Nanobody variants against a Hahella host attachment protein

The target was the protein required for attachment to host cells, from Hahella.

Target sequence: MTTWVLAADTTHARLFSCDTPKGALQELETLTHPINRLMEQKIVSDRNGGMMNGSGNHSYGEADRKKHEEVERFAKRVNERLNEGLNKKQYDKLYILSEPTFLGVLRRQMNSNVRHCVAAEVDKNLTVHPVKDIRGHLPDYL

Starting nanobody, numbered sequentially like the target: QVQLQESGGGLVQPGGSLRLSCAASGTNYTRSEMGWYRQAPGKERELVASIGVYGGPNYAESVEGRFTISRDNVKNTLYLQMNSLKPEDTAMYYCRDEFYGSWGQGTQVTVSS

In silico complex, binder last:
Amino acid sequence: MTTWVLAADTTHARLFSCDTPKGALQELETLTHPINRLMEQKIVSDRNGGMMNGSGNHSYGEADRKKHEEVERFAKRVNERLNEGLNKKQYDKLYILSEPTFLGVLRRQMNSNVRHCVAAEVDKNLTVHPVKDIRGHLPDYL
Amino acid sequence: QVQLQESGGGLVQPGGSLRLSCAASGTNYTRSEMGWYRQAPGKERELVASIGVYGGPNYAESVEGRFTISRDNVKNTLYLQMNSLKPEDTAMYYCRDEFYGSWGQGTQVTVSS
Repeated sequence: MTTWVLAADTTHARLFSCDTPKGALQELETLTHPINRLMEQKIVSDRNGGMMNGSGNHSYGEADRKKHEEVERFAKRVNERLNEGLNKKQYDKLYILSEPTFLGVLRRQMNSNVRHCVAAEVDKNLTVHPVKDIRGHLPDYL
Repeated sequence: QVQLQESGGGLVQPGGSLRLSCAASGTNYTRSEMGWYRQAPGKERELVASIGVYGGPNYAESVEGRFTISRDNVKNTLYLQMNSLKPEDTAMYYCRDEFYGSWGQGTQVTVSS
């Protein structure tokens, strides 16, 4: 019986396994989403170029749409990885600890086979936390 | 912390039906697997049915085909529809949150002629 734990936000997804119910988490991998450097440069340029003390909201609609598209793409990568692990029978139980926005996107995209393995979803961003702290947010018996 | 409150128990004749409810409160950030358990006099508490976050019910062999577990994630309520009840189903019924390990106070189901 192997449990997987996903700790994720819109830019990082850390994947862990636990082979015994009371065991420690073993980190398997981290998926990361590239920062959109052009989008960051455009935001800074709008601030510096504006006579409104750089407080303008120029192009935020386009930037918001592109950010949403990148979040959707990253969530797709994460869900594909969860599905691959399930198809390879690498886990039979899954805990998801995720930043609230990203959890919503993951939830919408998740296929039914992975859904059946989800033991709990926790609306918390723990991606930057030590593995022992992440373990402490889970039940004593996984 | 999660608080669980069962309701819907009662006295019923063999072959009858009951619908149990379990209202959950106090967990805004967690959705988890839930279960119905029962404890008959002189026996240990046993799992009757469980259901995952997204469905996928499981049943004890003794109740399969007669009981149906379901959940409403909007109302945070767990249900157990019990049909074709037998005297052997007489027990205190408890719901459980499998993430927190929390129990409700129970609701009595009595099946007698």

All structures and outcomes here were computed, not measured, with each predicted complex judged at its binding interface.

1. With Tyr29Phe/Arg31Lys/Phe99Ile, the binder was predicted to bind far worse than the starting design, which was kept. In CDR1, Tyr29 and Arg31 had made backbone hydrogen bonds to target Asp123 and Glu121. In CDR3, Phe99 had nestled among target Tyr95, Ala120, Val122, Leu138 and Pro139. The variant gave no reliable complex, so the cause was unclear, though isoleucine might fill that hydrophobic patch poorly.

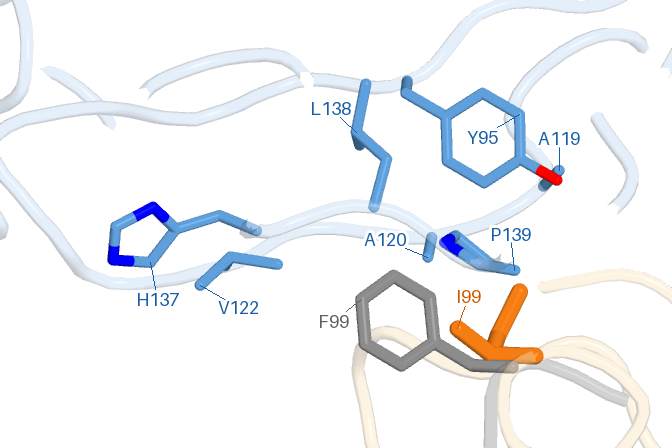
Phe99Ile laid onto the earlier design's pose near target Tyr95, Val122 and Pro139, with the old side chain gray, the new one orange and target residues blue. Each close-up shows one of several predicted models, with close polar atoms joined by dashes; some don't hold up in repeat predictions, and the text doesn't count them.

2. Introduced into the starting design, Val53Ile/Tyr54Trp/Phe99Tyr produced a large loss in predicted binding and was dropped. In CDR2, Val53 had rested on target Val118, while Tyr54 lay against target Arg107, Arg115, Val118 and Glu121 and hydrogen-bonded to the last. Tryptophan lacks the hydroxyl likely to make that bond, but the variant could not be placed reliably, leaving any explanation tentative.

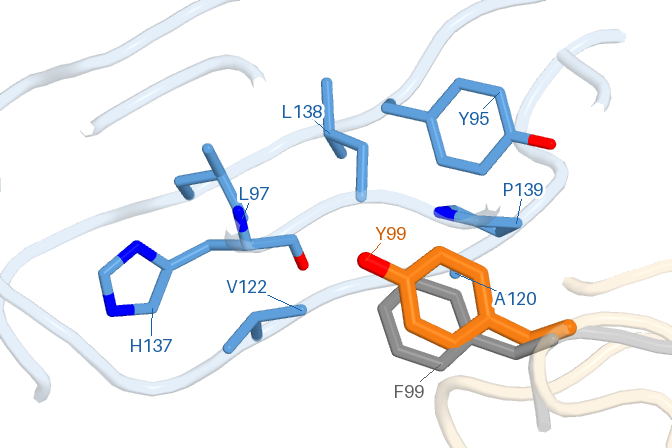
Phe99Tyr laid onto the earlier design's pose near target Tyr95, Leu97, His137 and Leu138.

3. Modelled next was Tyr29Ser/Thr30Val, which appeared to enhance binding and became the best design so far. Ser29 gave up the tyrosine's packing against target Asp123 but kept the backbone hydrogen bond. Thr30 had only grazed target Glu121 and Val122, whereas Val30 settled against Val122. Swapping a hydroxyl for a methyl plausibly suited that nonpolar neighbour, although neither mutation was tested alone.

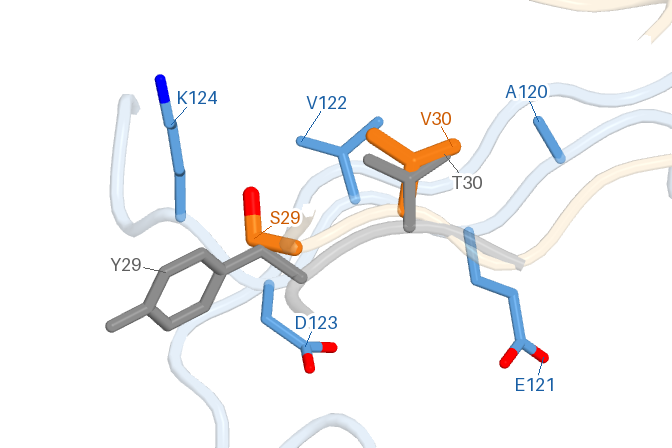
Tyr29Ser/Thr30Val beside target Glu121, Val122 and Asp123.

4. Predicted affinity after Ser29Gly/Met34Lys stood above that of the best design so far, and both mutations were carried forward. Gly29 kept the backbone bond to target Asp123, which needs no side chain. Neither methionine nor lysine at binder position 34 touched the target consistently. The contacts did not explain the gain.

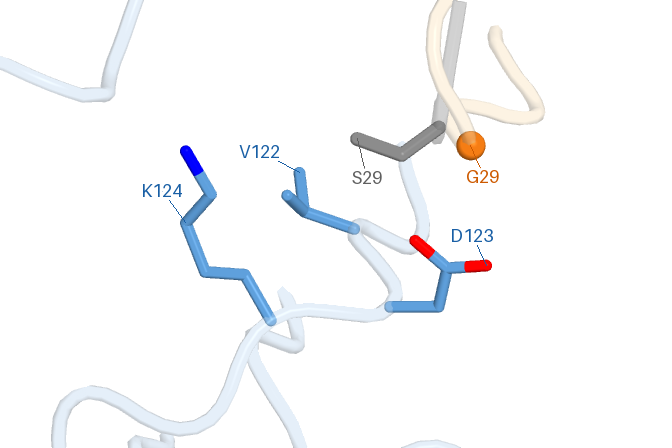
Ser29Gly beside target Val122, Asp123 and Lys124.

5. Asn28Gly/Gly29Ser/Gly52Thr was flagged as probably tighter in the model, and became the best design so far. Gly52 had made no lasting contact, but Thr52 hydrogen-bonded to the backbone of target His116 and lay against His116 and Val118, a good match for a side chain with both a hydroxyl and a methyl. Binder Val53 gained a backbone bond to target Val118 and contact with Ala120, and binder Glu33 closed against target Ala119.

The restored Ser29 leaned on target Asp123, Gly28 lost the asparagine's faint contact there, and binder Arg31 stopped pressing on target Arg107. The new CDR2 contacts seemed the likeliest source of the gain, though no variant isolated them.

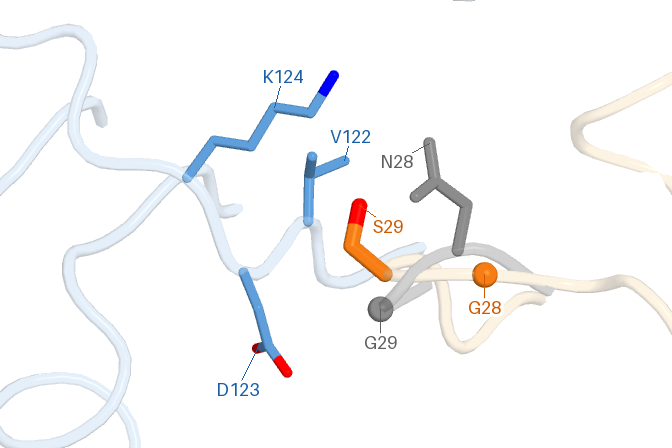
Gly29Ser and Asn28Gly beside target Val122, Asp123 and Lys124.

6. With Ser32Tyr/Phe99Val, the binder was expected to bind far worse, and the variant was discarded. No dependable binding mode emerged. Ser32 had just brushed target Ala119 and Ala120, where a tyrosine might not fit, and valine could cover much less of the hydrophobic patch than Phe99 had. Either might have been responsible.

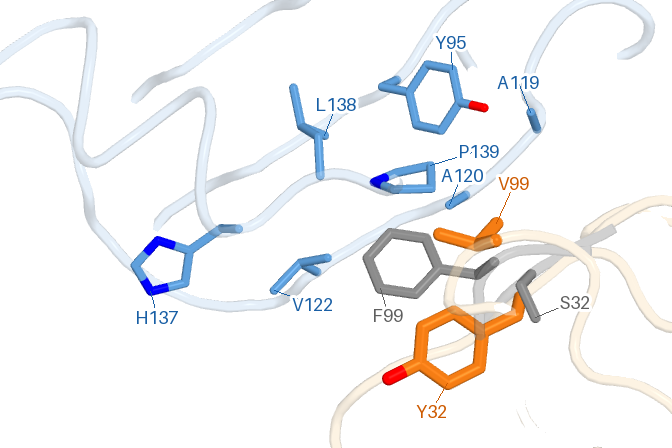
Phe99Val and Ser32Tyr near target Tyr95, Ala119, Ala120 and Pro139.

7. Introduced into the best design so far, Glu98Tyr/Phe99Met produced a loss in predicted binding and was not kept. Tyr98, like the glutamate, only skimmed target Pro139. Met99 held on to Pro139 but lost the packing against target Tyr95, Ala120, Val122 and Leu138. A flexible, nonpolar chain seemed an incomplete substitute for the broad ring.

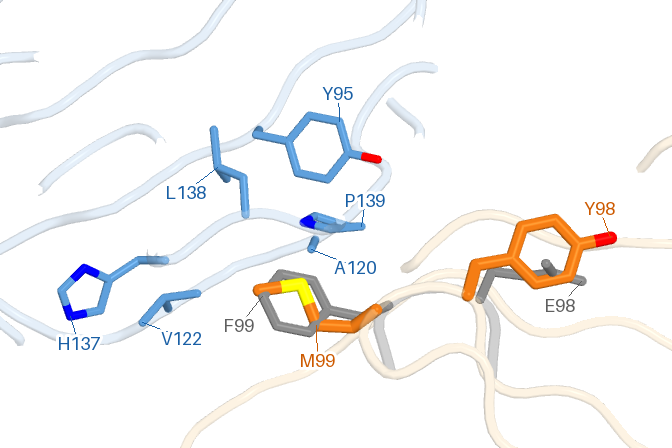
Phe99Met and Glu98Tyr near target Tyr95, Val122, Leu138 and Pro139.

8. The next model, Arg31Asn/Val53Tyr, appeared to impair binding severely and was set aside. Asn31 kept the backbone bond to target Glu121, added another hydrogen bond to it and removed a positive charge near target Arg107. Tyr53, however, lost the valine's backbone bond to target Val118 and its close fit against Val118 and Ala120. The ring was probably too bulky there.

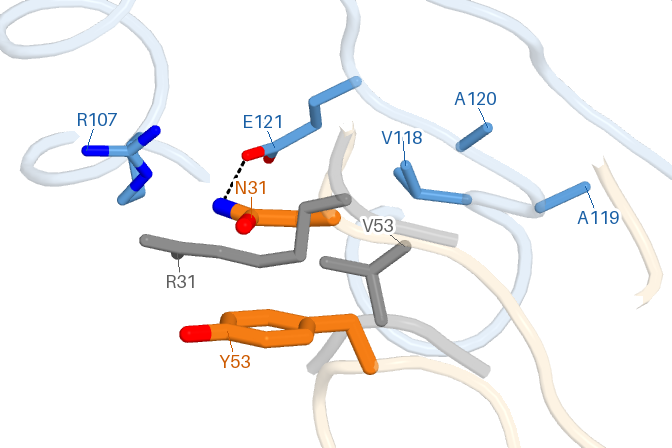
Arg31Asn/Val53Tyr near target Arg107, Val118, Ala120 and Glu121.

9. Computed affinity after Ser29Arg/Arg31Ile/Val53Leu fell below that of the best design so far, which was retained. Arg29 added a salt bridge and a further hydrogen bond to target Asp123, and Ile31 kept the backbone bond to target Glu121. Leu53 reached Glu121 but lost the backbone bond to target Val118. Binder Thr52 lost its bond to target His116 and contact with Val118, and binder Tyr54 lost a bond to target Arg107. Loosening CDR2 apparently outweighed the salt bridge.

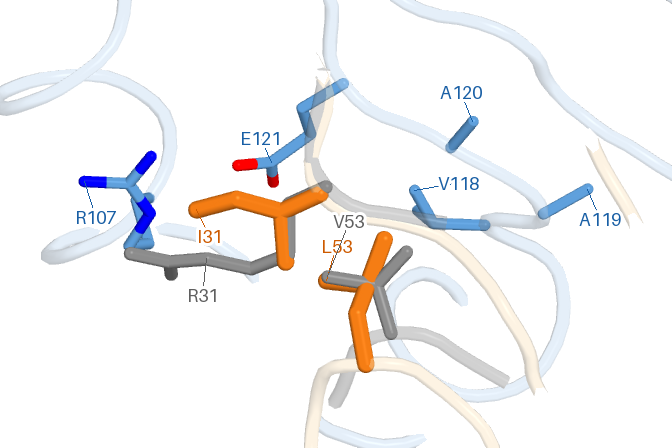
Val53Leu and Arg31Ile near target Arg107, Val118, Ala120 and Glu121.

10. Arg31Ser/Gly55Ala/Phe99Tyr was flagged as probably much looser in the prediction, and went no further. Ser31 preserved the backbone bond to target Glu121, and Ala55, like the glycine, hardly met target His116. Tyr99 hydrogen-bonded to the backbone of target His137 but lost Leu138, while binder Thr52 slipped off target Val118. The hydroxyl may have shifted the ring, though the other mutations could have contributed.

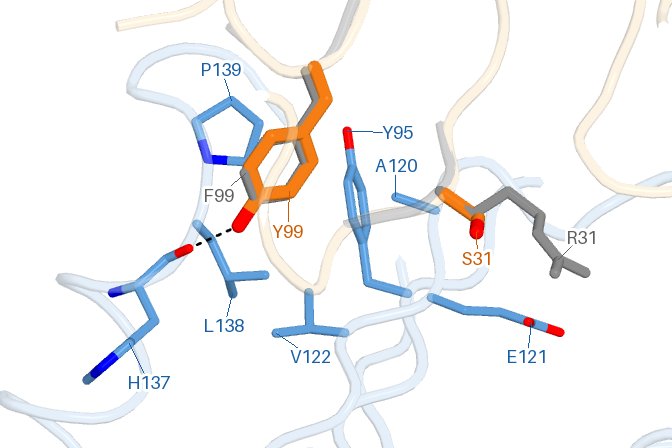
Phe99Tyr and Arg31Ser near target Tyr95, Glu121, His137 and Leu138.

11. With Ser29Asp/Arg31Ile, the binder was predicted to bind about equally well, so the best design so far stayed. Both positions kept their backbone bonds, to target Asp123 and Glu121 respectively, and Asp29 still lay against Asp123. Removing like charges near target Arg107 might have offset introducing them at Asp123, or these side chains simply mattered little. This made Ile31 an unlikely cause of the loss in variant 9.

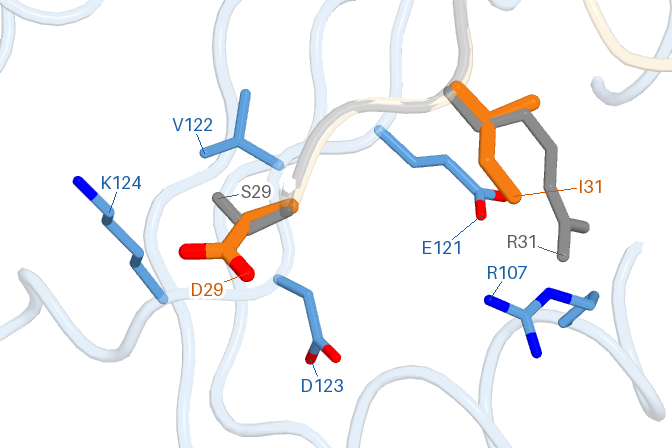
Ser29Asp/Arg31Ile near target Arg107, Glu121 and Asp123.

12. Introduced into the best design so far, Ser29Asp/Ser32Tyr/Phe99Val produced a large predicted loss and was dropped. As in variant 6, no trustworthy complex was obtained. Asp29 had just been tolerated, which pointed to the shared pair: added bulk beside target Ala119 and Ala120, and a missing ring at the hydrophobic patch.

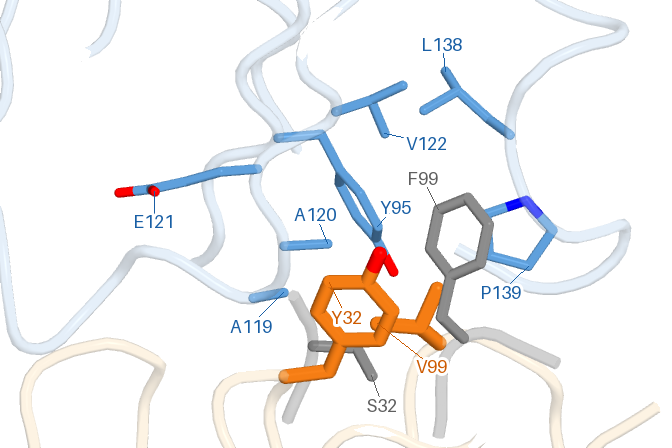
Phe99Val and Ser32Tyr near target Tyr95, Ala119, Ala120 and Val122.

13. Val30Tyr/Phe99Ala appeared to impair modelled binding greatly and was not carried forward. Tyr30 still rested on target Val122, but Ala99 made only glancing contacts where the ring had sat. Binder Tyr100 came against target Pro139 without making up the loss. Binder Thr52 and Val53 also lost their hydrogen bonds to target His116 and Val118, suggesting that the disturbance spread to CDR2.

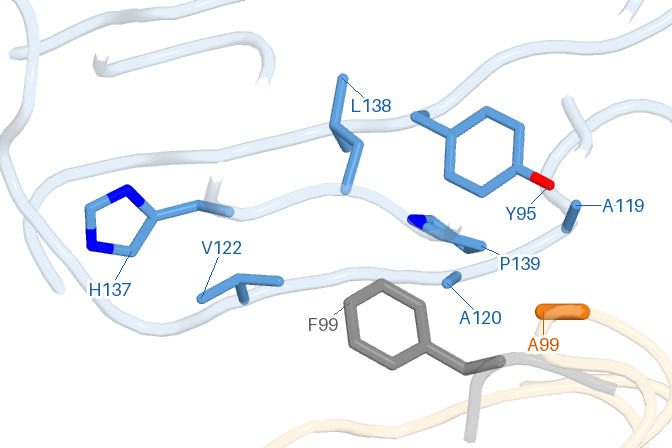
Phe99Ala near target Tyr95, Ala120, Val122 and Pro139.

14. Predicted affinity after Arg31Asn/Phe99Ser stood far below that of the best design so far, which remained. Asn31 kept the backbone bond to target Glu121. Ser99 traded all the ring's packing for a hydrogen bond to the backbone of target Ala119. Binder Ser32, Tyr54 and Tyr100 gained contacts with target Ala120, Met110 and His137 respectively, but binder Thr52 lost its hold on target His116 and Val118. Scattered new contacts seemed unable to replace hydrophobic burial.

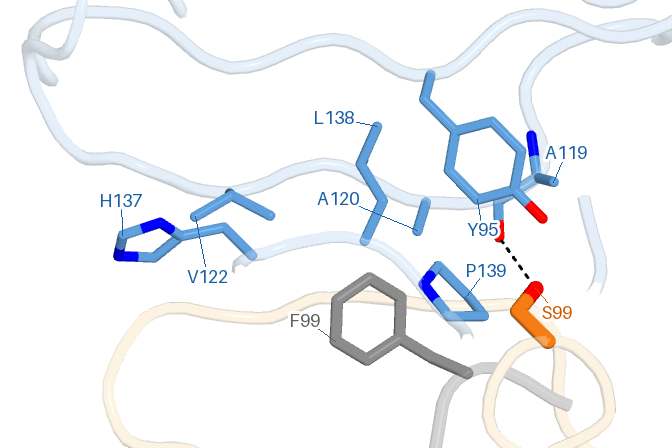
Phe99Ser near target Tyr95, Ala119, Val122 and Leu138.

15. Ser32Asn/Tyr54Thr was flagged as probably far looser in the model, and was discarded. Its placement was too uncertain to read contacts from. Ser32 had contributed little directly, whereas Tyr54 had hydrogen-bonded to target Arg107 and Glu121 and lain against Arg115 and Val118. Threonine was presumably too short to span them, though Asn32 could not be cleared.

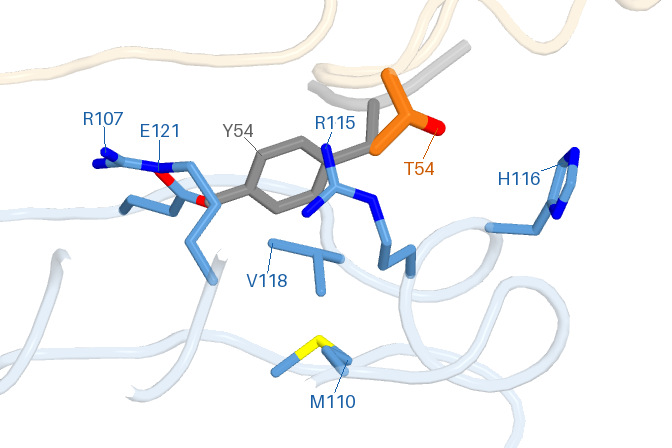
Tyr54Thr near target Arg107, Arg115, Val118 and Glu121.

16. With Ser29Asp/Glu33Asp/Tyr54Trp, the binder was expected to bind much worse, and the variant was not kept. Asp29 and Asp33 preserved their contacts with target Asp123 and Ala119, and Asp29 also reached target Lys124. Trp54 still lay against target Arg107, Arg115 and Val118 but lost both hydrogen bonds, and binder Thr52 came away from target His116 and Val118. An aromatic ring alone seemed insufficient at position 54.

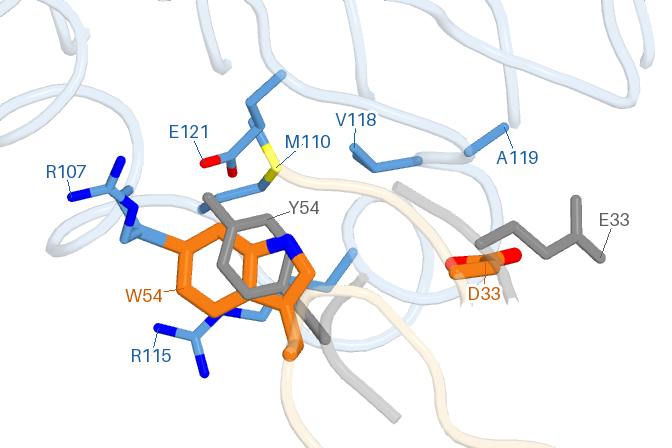
Tyr54Trp and Glu33Asp near target Arg107, Arg115, Ala119 and Glu121.

17. Introduced into the best design so far, Glu33Tyr/Gly56Ser produced a large loss in computed binding and was dropped. Tyr33 kept the glutamate's backbone bond and contact with target Ala119, and Ser56 turned a faint contact with target His116 into a hydrogen bond. Yet binder Thr52 lost its bond to His116, and Thr52 and Val53 lost their contact and backbone bond, respectively, with target Val118. Either mutation might have displaced CDR2.

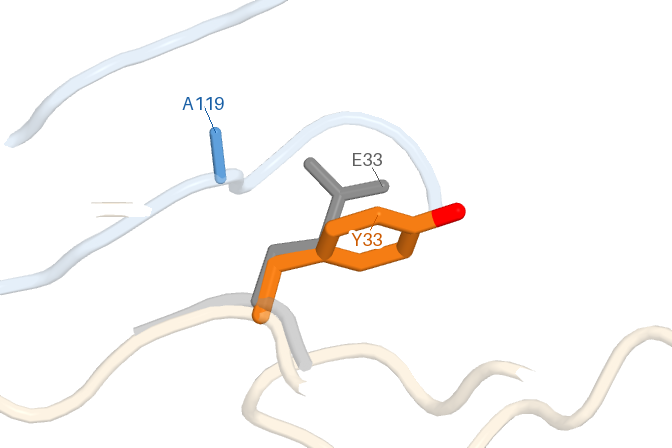
Glu33Tyr beside target Ala119.

The best design overall was variant 5, carrying Asn28Gly/Tyr29Ser/Thr30Val/Met34Lys/Gly52Thr relative to the start. It was predicted to bind far better than the starting nanobody, with a confidently modelled interface.

Final sequence: QVQLQESGGGLVQPGGSLRLSCAASGTGSVRSEKGWYRQAPGKERELVASITVYGGPNYAESVEGRFTISRDNVKNTLYLQMNSLKPEDTAMYYCRDEFYGSWGQGTQVTVSS

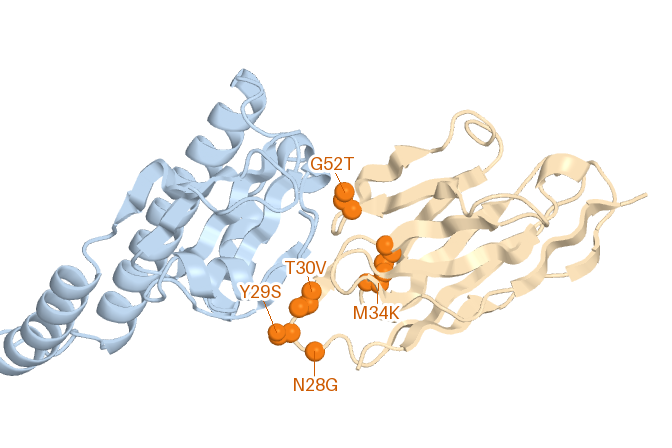
The whole final complex, with the target pale blue, the binder pale orange and side chains that differ from the start as orange spheres.

Against this target, the predictions favored a binder that followed the stretch from His116 to Asp123 with backbone hydrogen bonds, from binder positions 29, 31, 33 and 53 to target Asp123, Glu121, Ala119 and Val118. Side chains at 29 and 31 had some latitude, and the better designs had a nonpolar valine at 30 against target Val122. In CDR2, the models favored a small hydrogen-bonding threonine at 52, a compact valine at 53 and a tyrosine at 54 bridging target Arg107 and Glu121. In CDR3, they favored phenylalanine at 99 on the patch formed by target Tyr95, Ala120, Val122, Leu138 and Pro139.

The predictions argued against replacing either aromatic residue, enlarging positions 32 or 53, or gaining a polar contact at the expense of CDR2's hold on target His116 and Val118. All of these changes came in combination with others, so their individual costs remained inferences.